# Designing a minibinder against a DUF1579 protein

The target is the DUF1579 domain-containing protein from Usitatibacter rugosus.

Target sequence: MERTASMARGSRLSLATRWAACAVLTWVAGCERPAAPVPNAAATGEWRTFEGSWSATGTRQFVDLGPDRRVSTFRLTGSLLLSGEKRLGVGFRAQVMGLSDPRTGMVGRCVWTDERGDQIYSELKGDAVGSGTRIEGTIVGGSGRYTGVTGDYTFRWQSVVDSENDEVSGRVVDLKGRVRTGLVAQAGKVNP

Starting binder sequence: SEKLRRAIRFIVEVIRDNLRLLERLRRERDDDDDDDFSERVERNFIRDFIRWVRKMIRQALRNA

In silico complex, binder last:
Amino acid sequence: MERTASMARGSRLSLATRWAACAVLTWVAGCERPAAPVPNAAATGEWRTFEGSWSATGTRQFVDLGPDRRVSTFRLTGSLLLSGEKRLGVGFRAQVMGLSDPRTGMVGRCVWTDERGDQIYSELKGDAVGSGTRIEGTIVGGSGRYTGVTGDYTFRWQSVVDSENDEVSGRVVDLKGRVRTGLVAQAGKVNP
Amino acid sequence: SEKLRRAIRFIVEVIRDNLRLLERLRRERDDDDDDDFSERVERNFIRDFIRWVRKMIRQALRNA
């Protein structure tokens, strides 16, 4: 294994990395759910657990609401690997966008795209961003082979590099979750 | 500096964690037709992770 340690030069190091799987506004139910959610038939499937690793980079922007309330928006992307029961895909590109507000917490939206282009969609929420912030994800659906999946997961965001510019990098730790897969497969006797 | 040492330690810990994860995934794939974990998936992940490490190092040095 080889690290290109030589890249450790020239740059400046800042403290307090702010990676922010940063925060979101709680207009998450912004649509006011115009009606009762469609019953999720995938919820009848067998729960499968997973763990994973995600290292991400991206950008963020700030808005100050006074001297002690800095709100940020962010977009992050990176490769995600999942392990555990093999019903869920293993390798994904994960993309997250969201908003962090020290008063109201963090909310976000996330998509995982596998090698064939099939996707899993999640909604994130948590406390306002900081290293170690615990974040909860709710899997609300997917496309292709993941149509109808539901589930939930948790993780903590971790970062050590503080940056005054709009860059953000970090990783998740203790990513653990569960998922139920598509309802059609559970019917057992699928009519072609 | 102290900031740089902390950043490097963080990066090393992430590398170690990901290496253990990759080893675990190699073992897990013998149960099923696990085409989800292929050499291509592994190579793509490693490539992206190396890119992530370089970016973390650049940020750490930039703020030193």

All structures and outcomes here are computed predictions, not experimental measurements.

## Round 1: F10L/M56Q

What happens when two hydrophobic binder residues change together? F10, in helix 1, lies against the target's Q158, V160 and R171, and M56, in helix 2, against its S169.

Predicted binding is stronger, and this becomes the best design so far. L10 keeps the Q158 and V160 contacts, and Q56 hydrogen-bonds to S169. The binder shifts, bringing its W52 against the target's V160 and R171. The smaller leucine may make room for this, though neither swap is tested alone.

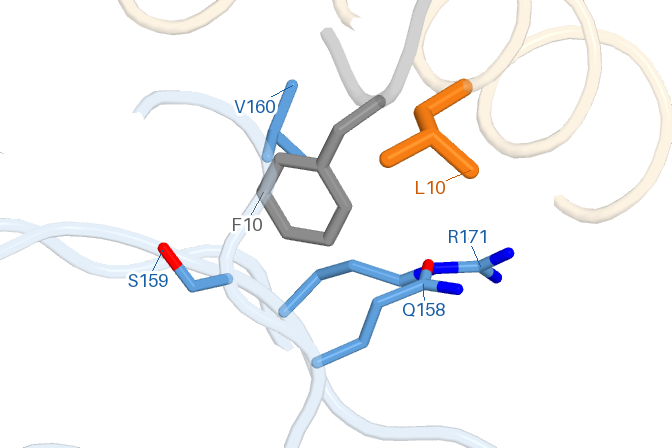
F10L beside the target's Q158, V160 and R171, with the old side chain gray, the new one orange and target residues blue. Each close-up shows one of several predicted models, with close polar atoms joined by dashes; the text counts only contacts that most of the models share.

## Round 2: R6G/L10F

How does helix 1 fare with glycine at 6 and phenylalanine back at 10? R6 hydrogen-bonds to the target's backbone at S159 and V160, while L10 touches Q158 and V160.

Computed binding drops sharply. G6 makes no lasting contact, F10 reaches R171 again, and the binder moves, separating its W52 from the target's V160. Glycine also tends to loosen helices, so both swaps could contribute.

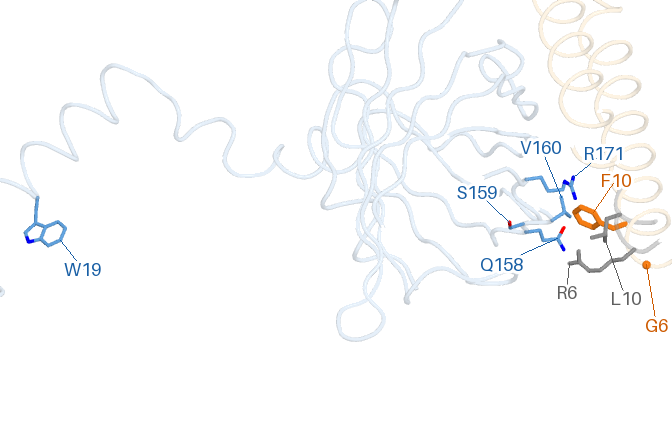
R6G/L10F near the target's Q158, S159, V160 and R171.

## Round 3: L10F/F37Q

What if L10F is paired with a polar swap in helix 2? L10 rests on the target's Q158 and V160, and F37 only grazes its E115.

This is a poorer predicted binder. Q37 settles against E115, but F10 retains only V160, and the binder's W52 leaves the target's R171 as the pose shifts. The ring at position 10 may again be disturbing the tryptophan.

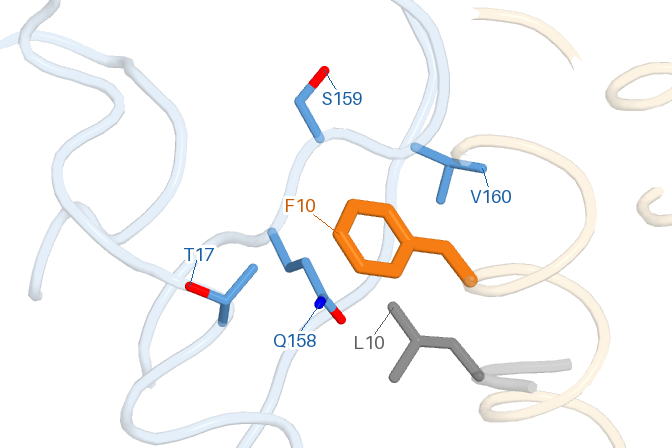
L10F with the target's Q158, S159 and V160.

## Round 4: F37Y

Does one added hydroxyl matter? The binder's F37 makes only glancing contact with the target's E115.

The swap is expected to enhance affinity and is carried forward. Y37 now lies against E115, perhaps because a ring with a polar tip suits an acidic neighbor better than a purely hydrophobic one.

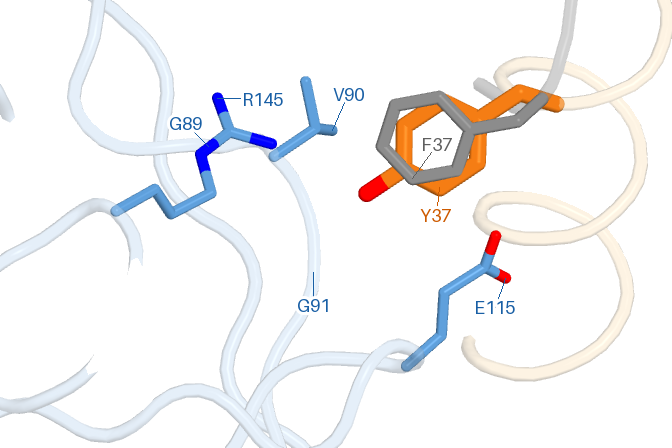
F37Y among the target's V90, G91, E115 and R145.

## Round 5: R24A/Y37G

What follows from trimming a side chain on each helix? R24 forms a salt bridge with the target's E51, and Y37 leans on its E115.

Predicted binding is about the same, and the best design so far stands. A24 just brushes the target's S83 and G37 has no stable contact. However, the binder's V41 now meets the target's G91 and E115, which may offset the losses.

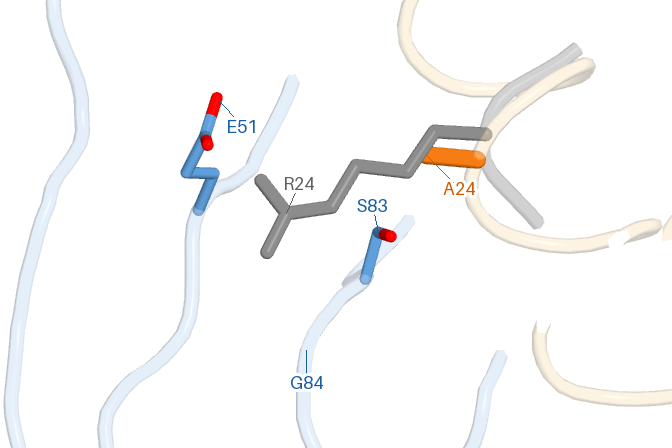
R24A near the target's E51, S83 and G84.

## Round 6: L22F/R29Q/Y37A

How does alanine at 37 do alongside two swaps in helix 1? L22 touches the target's L81, R29 has no regular partner, and Y37 contacts the target's E115.

Computed binding goes down. F22 still touches L81, while Q29 and A37 hold no contact. The binder's V41 again reaches the target's G91 and E115. Since glycine at 37 was tolerated, the bulkier F22 is a suspect, but the contacts do not settle it.

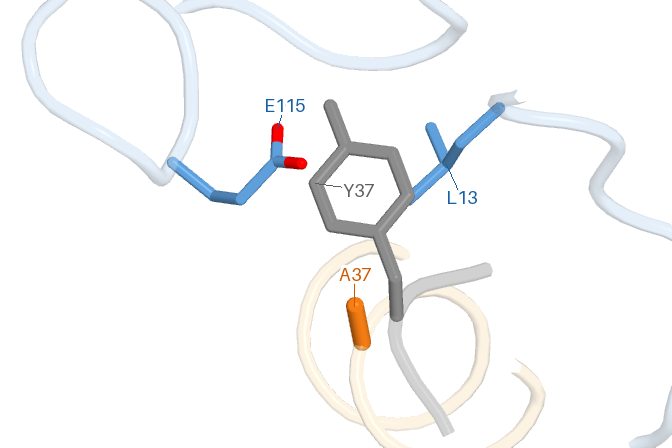
Y37A near the target's E115, with the old binder laid onto the new pose.

## Round 7: V14Q/Q56I/R62H

Can polar and hydrophobic contacts trade places? The binder's V14 sits against the target's R171, Q56 hydrogen-bonds to S169, and R62 skims E164.

Computed binding hardly moves, and the swaps are not kept. Q14 hydrogen-bonds to the target's S53 and R171, I56 rests on V160, V161 and S169, and H62 is unengaged. The binder's W52 loses the target's R171, and its N63 loses a hydrogen bond to the target's D162 backbone, so gains and losses may cancel.

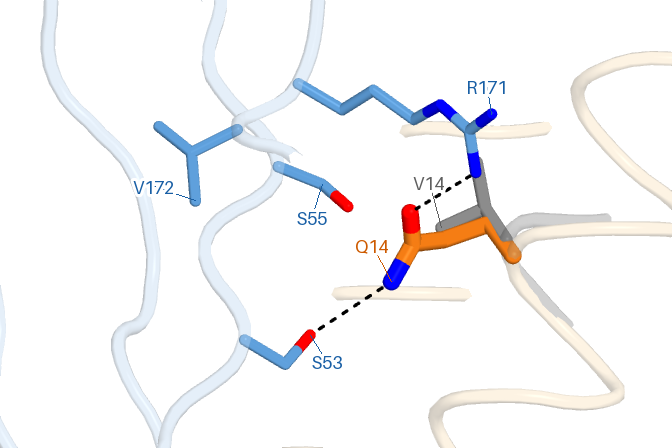
V14Q with the target's S53, S55 and R171, the old binder overlaid on the new pose.

## Round 8: W52Y

Can tyrosine stand in for tryptophan in helix 2? W52 nestles among the target's S55, A56, V160, G170 and R171, hydrogen-bonding to the backbone of A56 and G170.

The swap is predicted to diminish binding greatly. Y52 touches the target's S55, A56 and T57, but loses the backbone hydrogen bonds and the contacts with V160, G170 and R171. Tryptophan's broad double ring and its NH donor probably fit this site in a way tyrosine cannot copy.

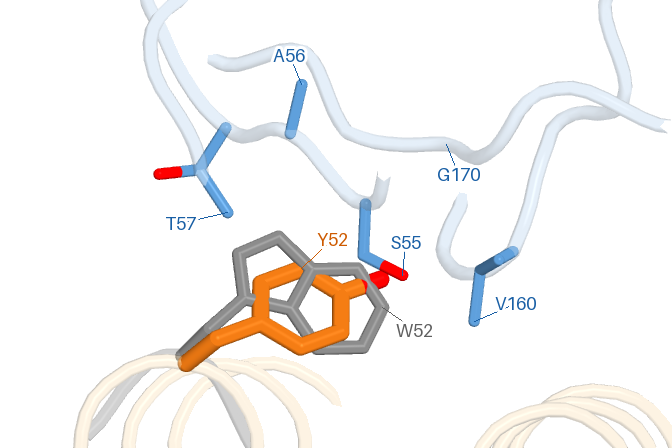
W52Y amid the target's S55, A56, T57, V160 and G170, with the old binder laid onto the new pose.

## Round 9: E28S/R29E/W52L

What about leucine at 52, with two swaps late in helix 1? E28 hydrogen-bonds to the target's S83, R29 is unengaged, and W52 spans the target's strands from A56 to G170.

Predicted binding is much weaker. The binder shifts, with S28 contacting the target's R87 and E29 grazing it. L52 touches the target's S55, A56, T57 and G78 without hydrogen-bonding, and the binder's D48 loses the target's S79. Given round 8, losing tryptophan is the likeliest cause.

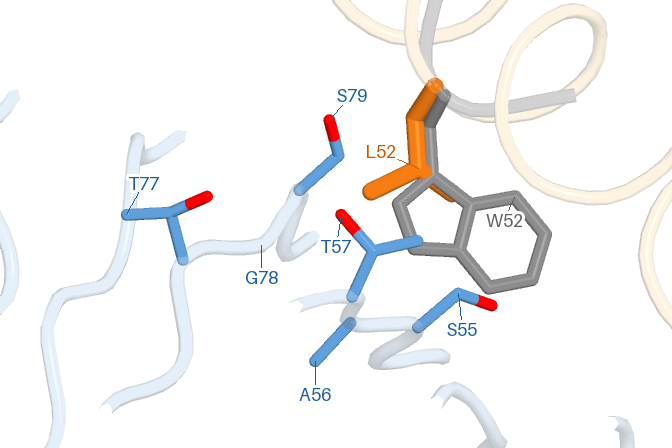
W52L near the target's S55, A56, T57 and G78, the old binder overlaid on the new pose.

## Round 10: L21Q/R24N

Do amides suit the middle of helix 1? L21 covers the target's E51, G52, S53, L81 and S83, and R24 pairs with E51.

The pair is expected to reduce affinity. Q21 hydrogen-bonds to S83 and stays on G52 and S53, but gives up E51 and L81, while N24 scarcely reaches S83. Losing hydrophobic contact with L81 may matter, although the salt bridge disappears too.

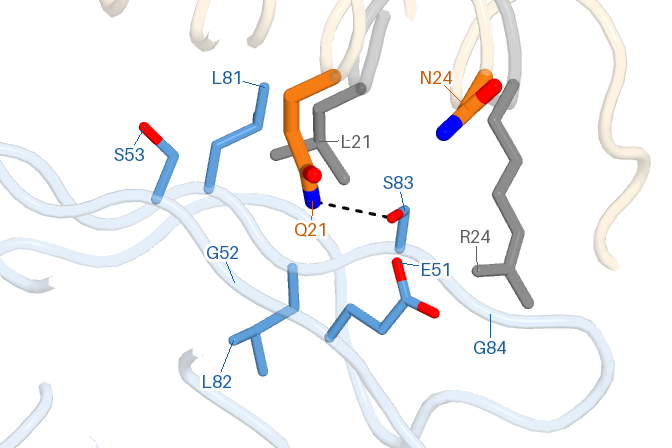
L21Q/R24N beside the target's E51, G52, S53, L81 and S83.

## Round 11: R24Y

How does an aromatic ring compare with a positive charge? The binder's R24 makes a salt bridge with the target's E51.

The result is a poorer predicted binder. Y24 finds no lasting partner, and farther away the binder's R6 and W52 lose contacts with the target's V160 and R171, respectively. Alanine was tolerated in round 5, alongside another swap, so an awkwardly placed ring may matter as well as the missing charge.

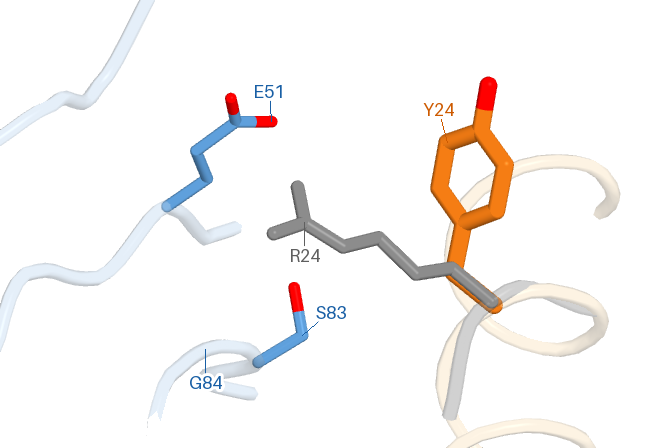
R24Y near the target's E51, S83 and G84.

## Round 12: L10F/E13D

What does phenylalanine at 10 do beside a shorter acid? L10 contacts the target's Q158 and V160, and E13 lightly touches Q158 and R171.

Computed binding falls. F10 adds R171 and D13 barely reaches it, while the binder's R6 and I11 lose their contacts with the target's V160. L10F has now accompanied a decline with three different partners, which suggests that leucine fits better.

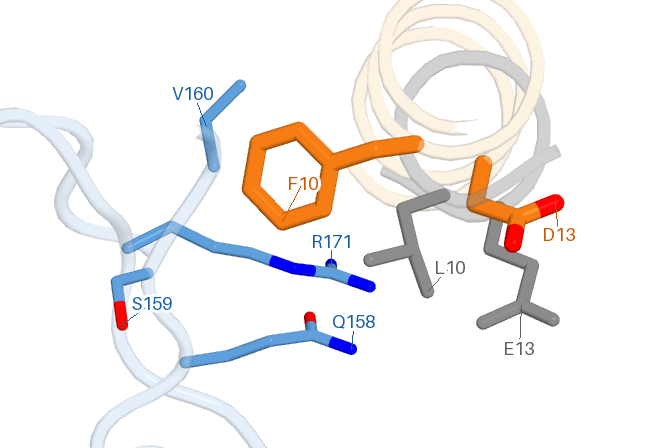
L10F/E13D with the target's Q158, V160 and R171.

## Round 13: L22I/R24K/F45Y

What do three conservative swaps achieve? L22 touches the target's L81, R24 pairs with E51, and F45, in helix 2, lies on S79 and L81.

Together they are predicted to boost binding, giving a new best design so far. I22 only brushes L81, while K24 keeps the salt bridge and also lies against E51 and S83. Y45 rests on S79, L80 and L81 and hydrogen-bonds to the target's S53. A hydroxyl suits this serine-rich surface, but the credit cannot be assigned to one swap.

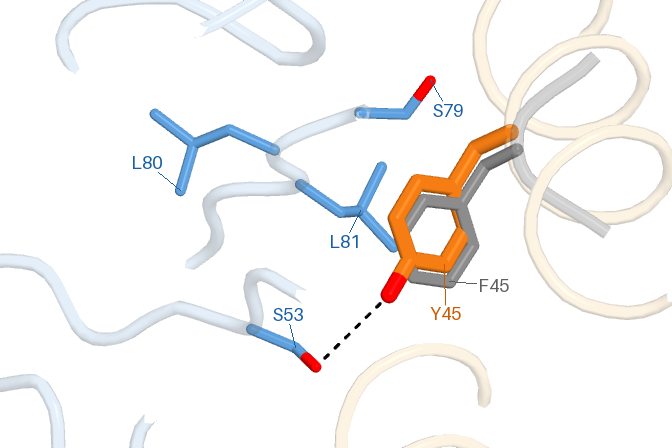
F45Y against the target's S53, S79, L80 and L81.

## Round 14: N18F/E28T/S38V

Can less polar side chains serve at these binder positions? N18 hydrogen-bonds to the target's S53. E28 lies on S83 and G84, bonds to the G84 backbone and pairs with R87, while S38 grazes R87 and V90.

Predicted binding is weaker. F18 makes no stable contact, T28 merely skims the target's surface from S83 to R87, and V38 brushes V90. The binder's D33 picks up R87, apparently without making up for the lost polar contacts.

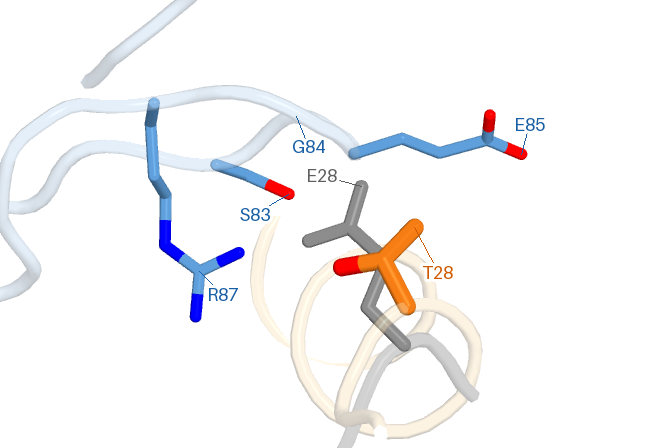
E28T near the target's S83, G84, E85 and R87, with the old binder laid onto the new pose.

## Round 15: L21M

Does a more flexible hydrophobic side chain make a difference? The binder's L21 sits on the target's E51, G52, S53, L81 and S83.

Expected affinity is essentially unchanged, and leucine stays. M21 keeps these contacts except S83, although the binder's N18 and Y45 lose their hydrogen bonds to S53. Methionine probably provides similar hydrophobic cover.

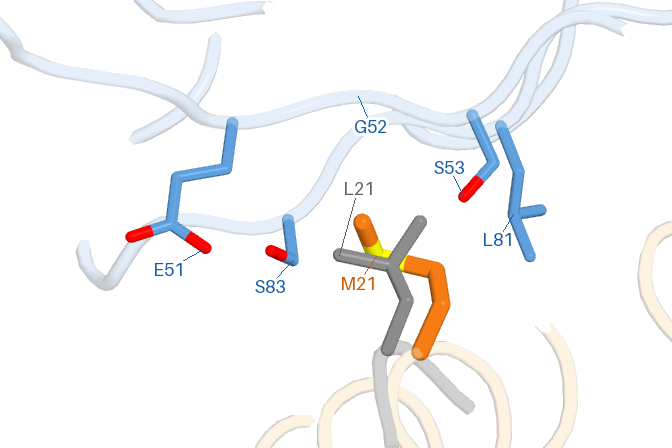
L21M over the target's E51, G52, S53, L81 and S83.

## Round 16: N18K/E28D

What if one polar side chain lengthens and another shortens? N18 hydrogen-bonds to the target's S53, and E28 engages its S83, G84 and R87.

This is a far poorer predicted binder. K18 still bonds to S53, but D28 only grazes S83 and G84, losing the backbone hydrogen bond and the salt bridge. Aspartate may be too short, and lysine may bring an unwelcome charge into the interface. The binder's W52 also loses the target's R171.

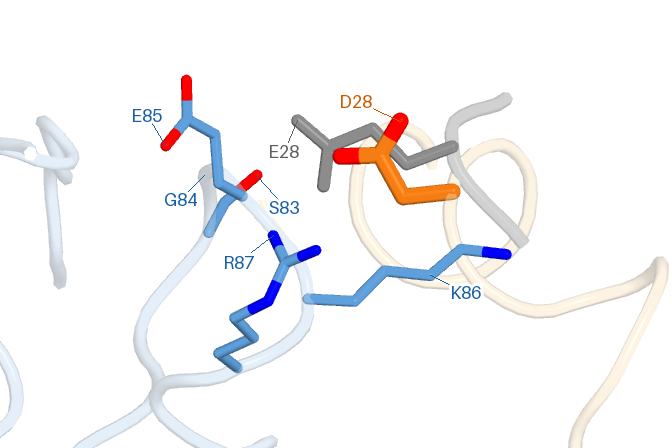
E28D beside the target's S83, G84 and R87.

## Round 17: L21Y/R40M

How do a ring at 21 and a neutral residue at 40 compare? L21 covers the target's patch around S53 and L81, and R40, in helix 2, forms a salt bridge with its E115.

These swaps are expected to reduce affinity. Y21 keeps most of the packing and hydrogen-bonds to S83 and the backbone of L81 and S83, but M40 has no steady partner. The binder's L25 also loses the target's V90, and its E28 loses the bond to the target's G84. Crowding by tyrosine or the missing salt bridge could be responsible.

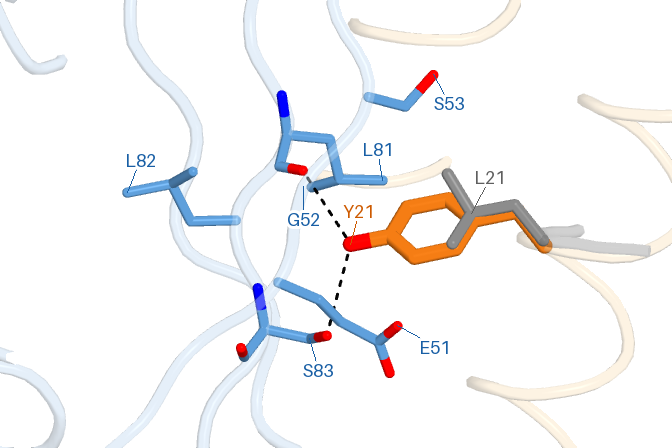
L21Y with the target's E51, G52, S53, L81 and S83.

## Round 18: D35R/Q56M

What comes of reversing a loop charge and restoring methionine at 56? The binder's D35 has no regular target contact, and Q56 hydrogen-bonds to the target's S169.

Computed binding stays about level, so neither swap is kept. R35 remains unengaged, M56 rests on the target's V161 and S169, and the binder's Q59 hydrogen-bonds to the target's E167 and S169. Position 56 seems tolerant, hinting that F10L mattered more in round 1.

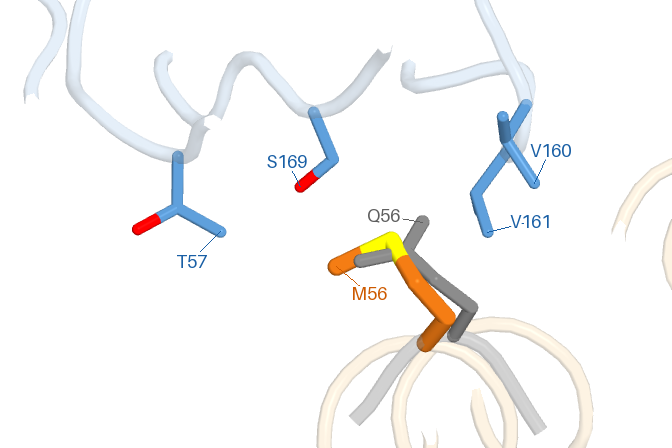
Q56M near the target's T57, V160, V161 and S169.

## What this target wants

The overall best design comes from round 13 and carries F10L/L22I/R24K/F37Y/F45Y/M56Q. Its predicted binding is much stronger than the starting binder's, and its interface is modelled with confidence.

Final binder sequence: SEKLRRAIRLIVEVIRDNLRLIEKLRRERDDDDDDDYSERVERNYIRDFIRWVRKQIRQALRNA

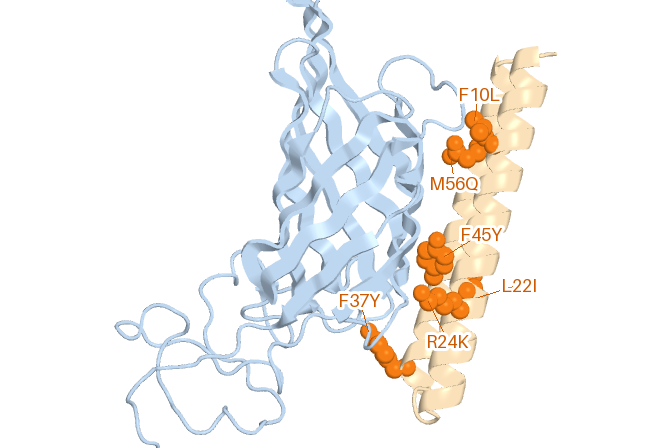
The final complex, with the target pale blue, the binder pale orange and side chains that differ from the start as orange spheres.

Above all, the predictions favor tryptophan at binder position 52, lying between the target's A56, V160 and R171 and hydrogen-bonding to its backbone. Nearby, they favor leucine over phenylalanine at binder position 10. Around the target's S53 and L81, they favor leucine or methionine at binder position 21, with N18 and Y45 supplying hydrogen bonds, though those two are tested only in combinations.

Charged binder residues complete the modelled interface: D17 pairs with the target's R171, K24 with E51, E28 with R87 and R40 with E115. Tyrosine is favored over phenylalanine at binder position 37, although it is not a steady contact in the final model. Position 56 accepts polar or hydrophobic side chains.

The predictions argue most clearly against a smaller residue at binder position 52 and against tyrosine at 24. On evidence from combined swaps, they also discourage glycine at 6, bulky replacements at 18, shorter side chains at 28, and polar replacements at 21, even when these add hydrogen bonds.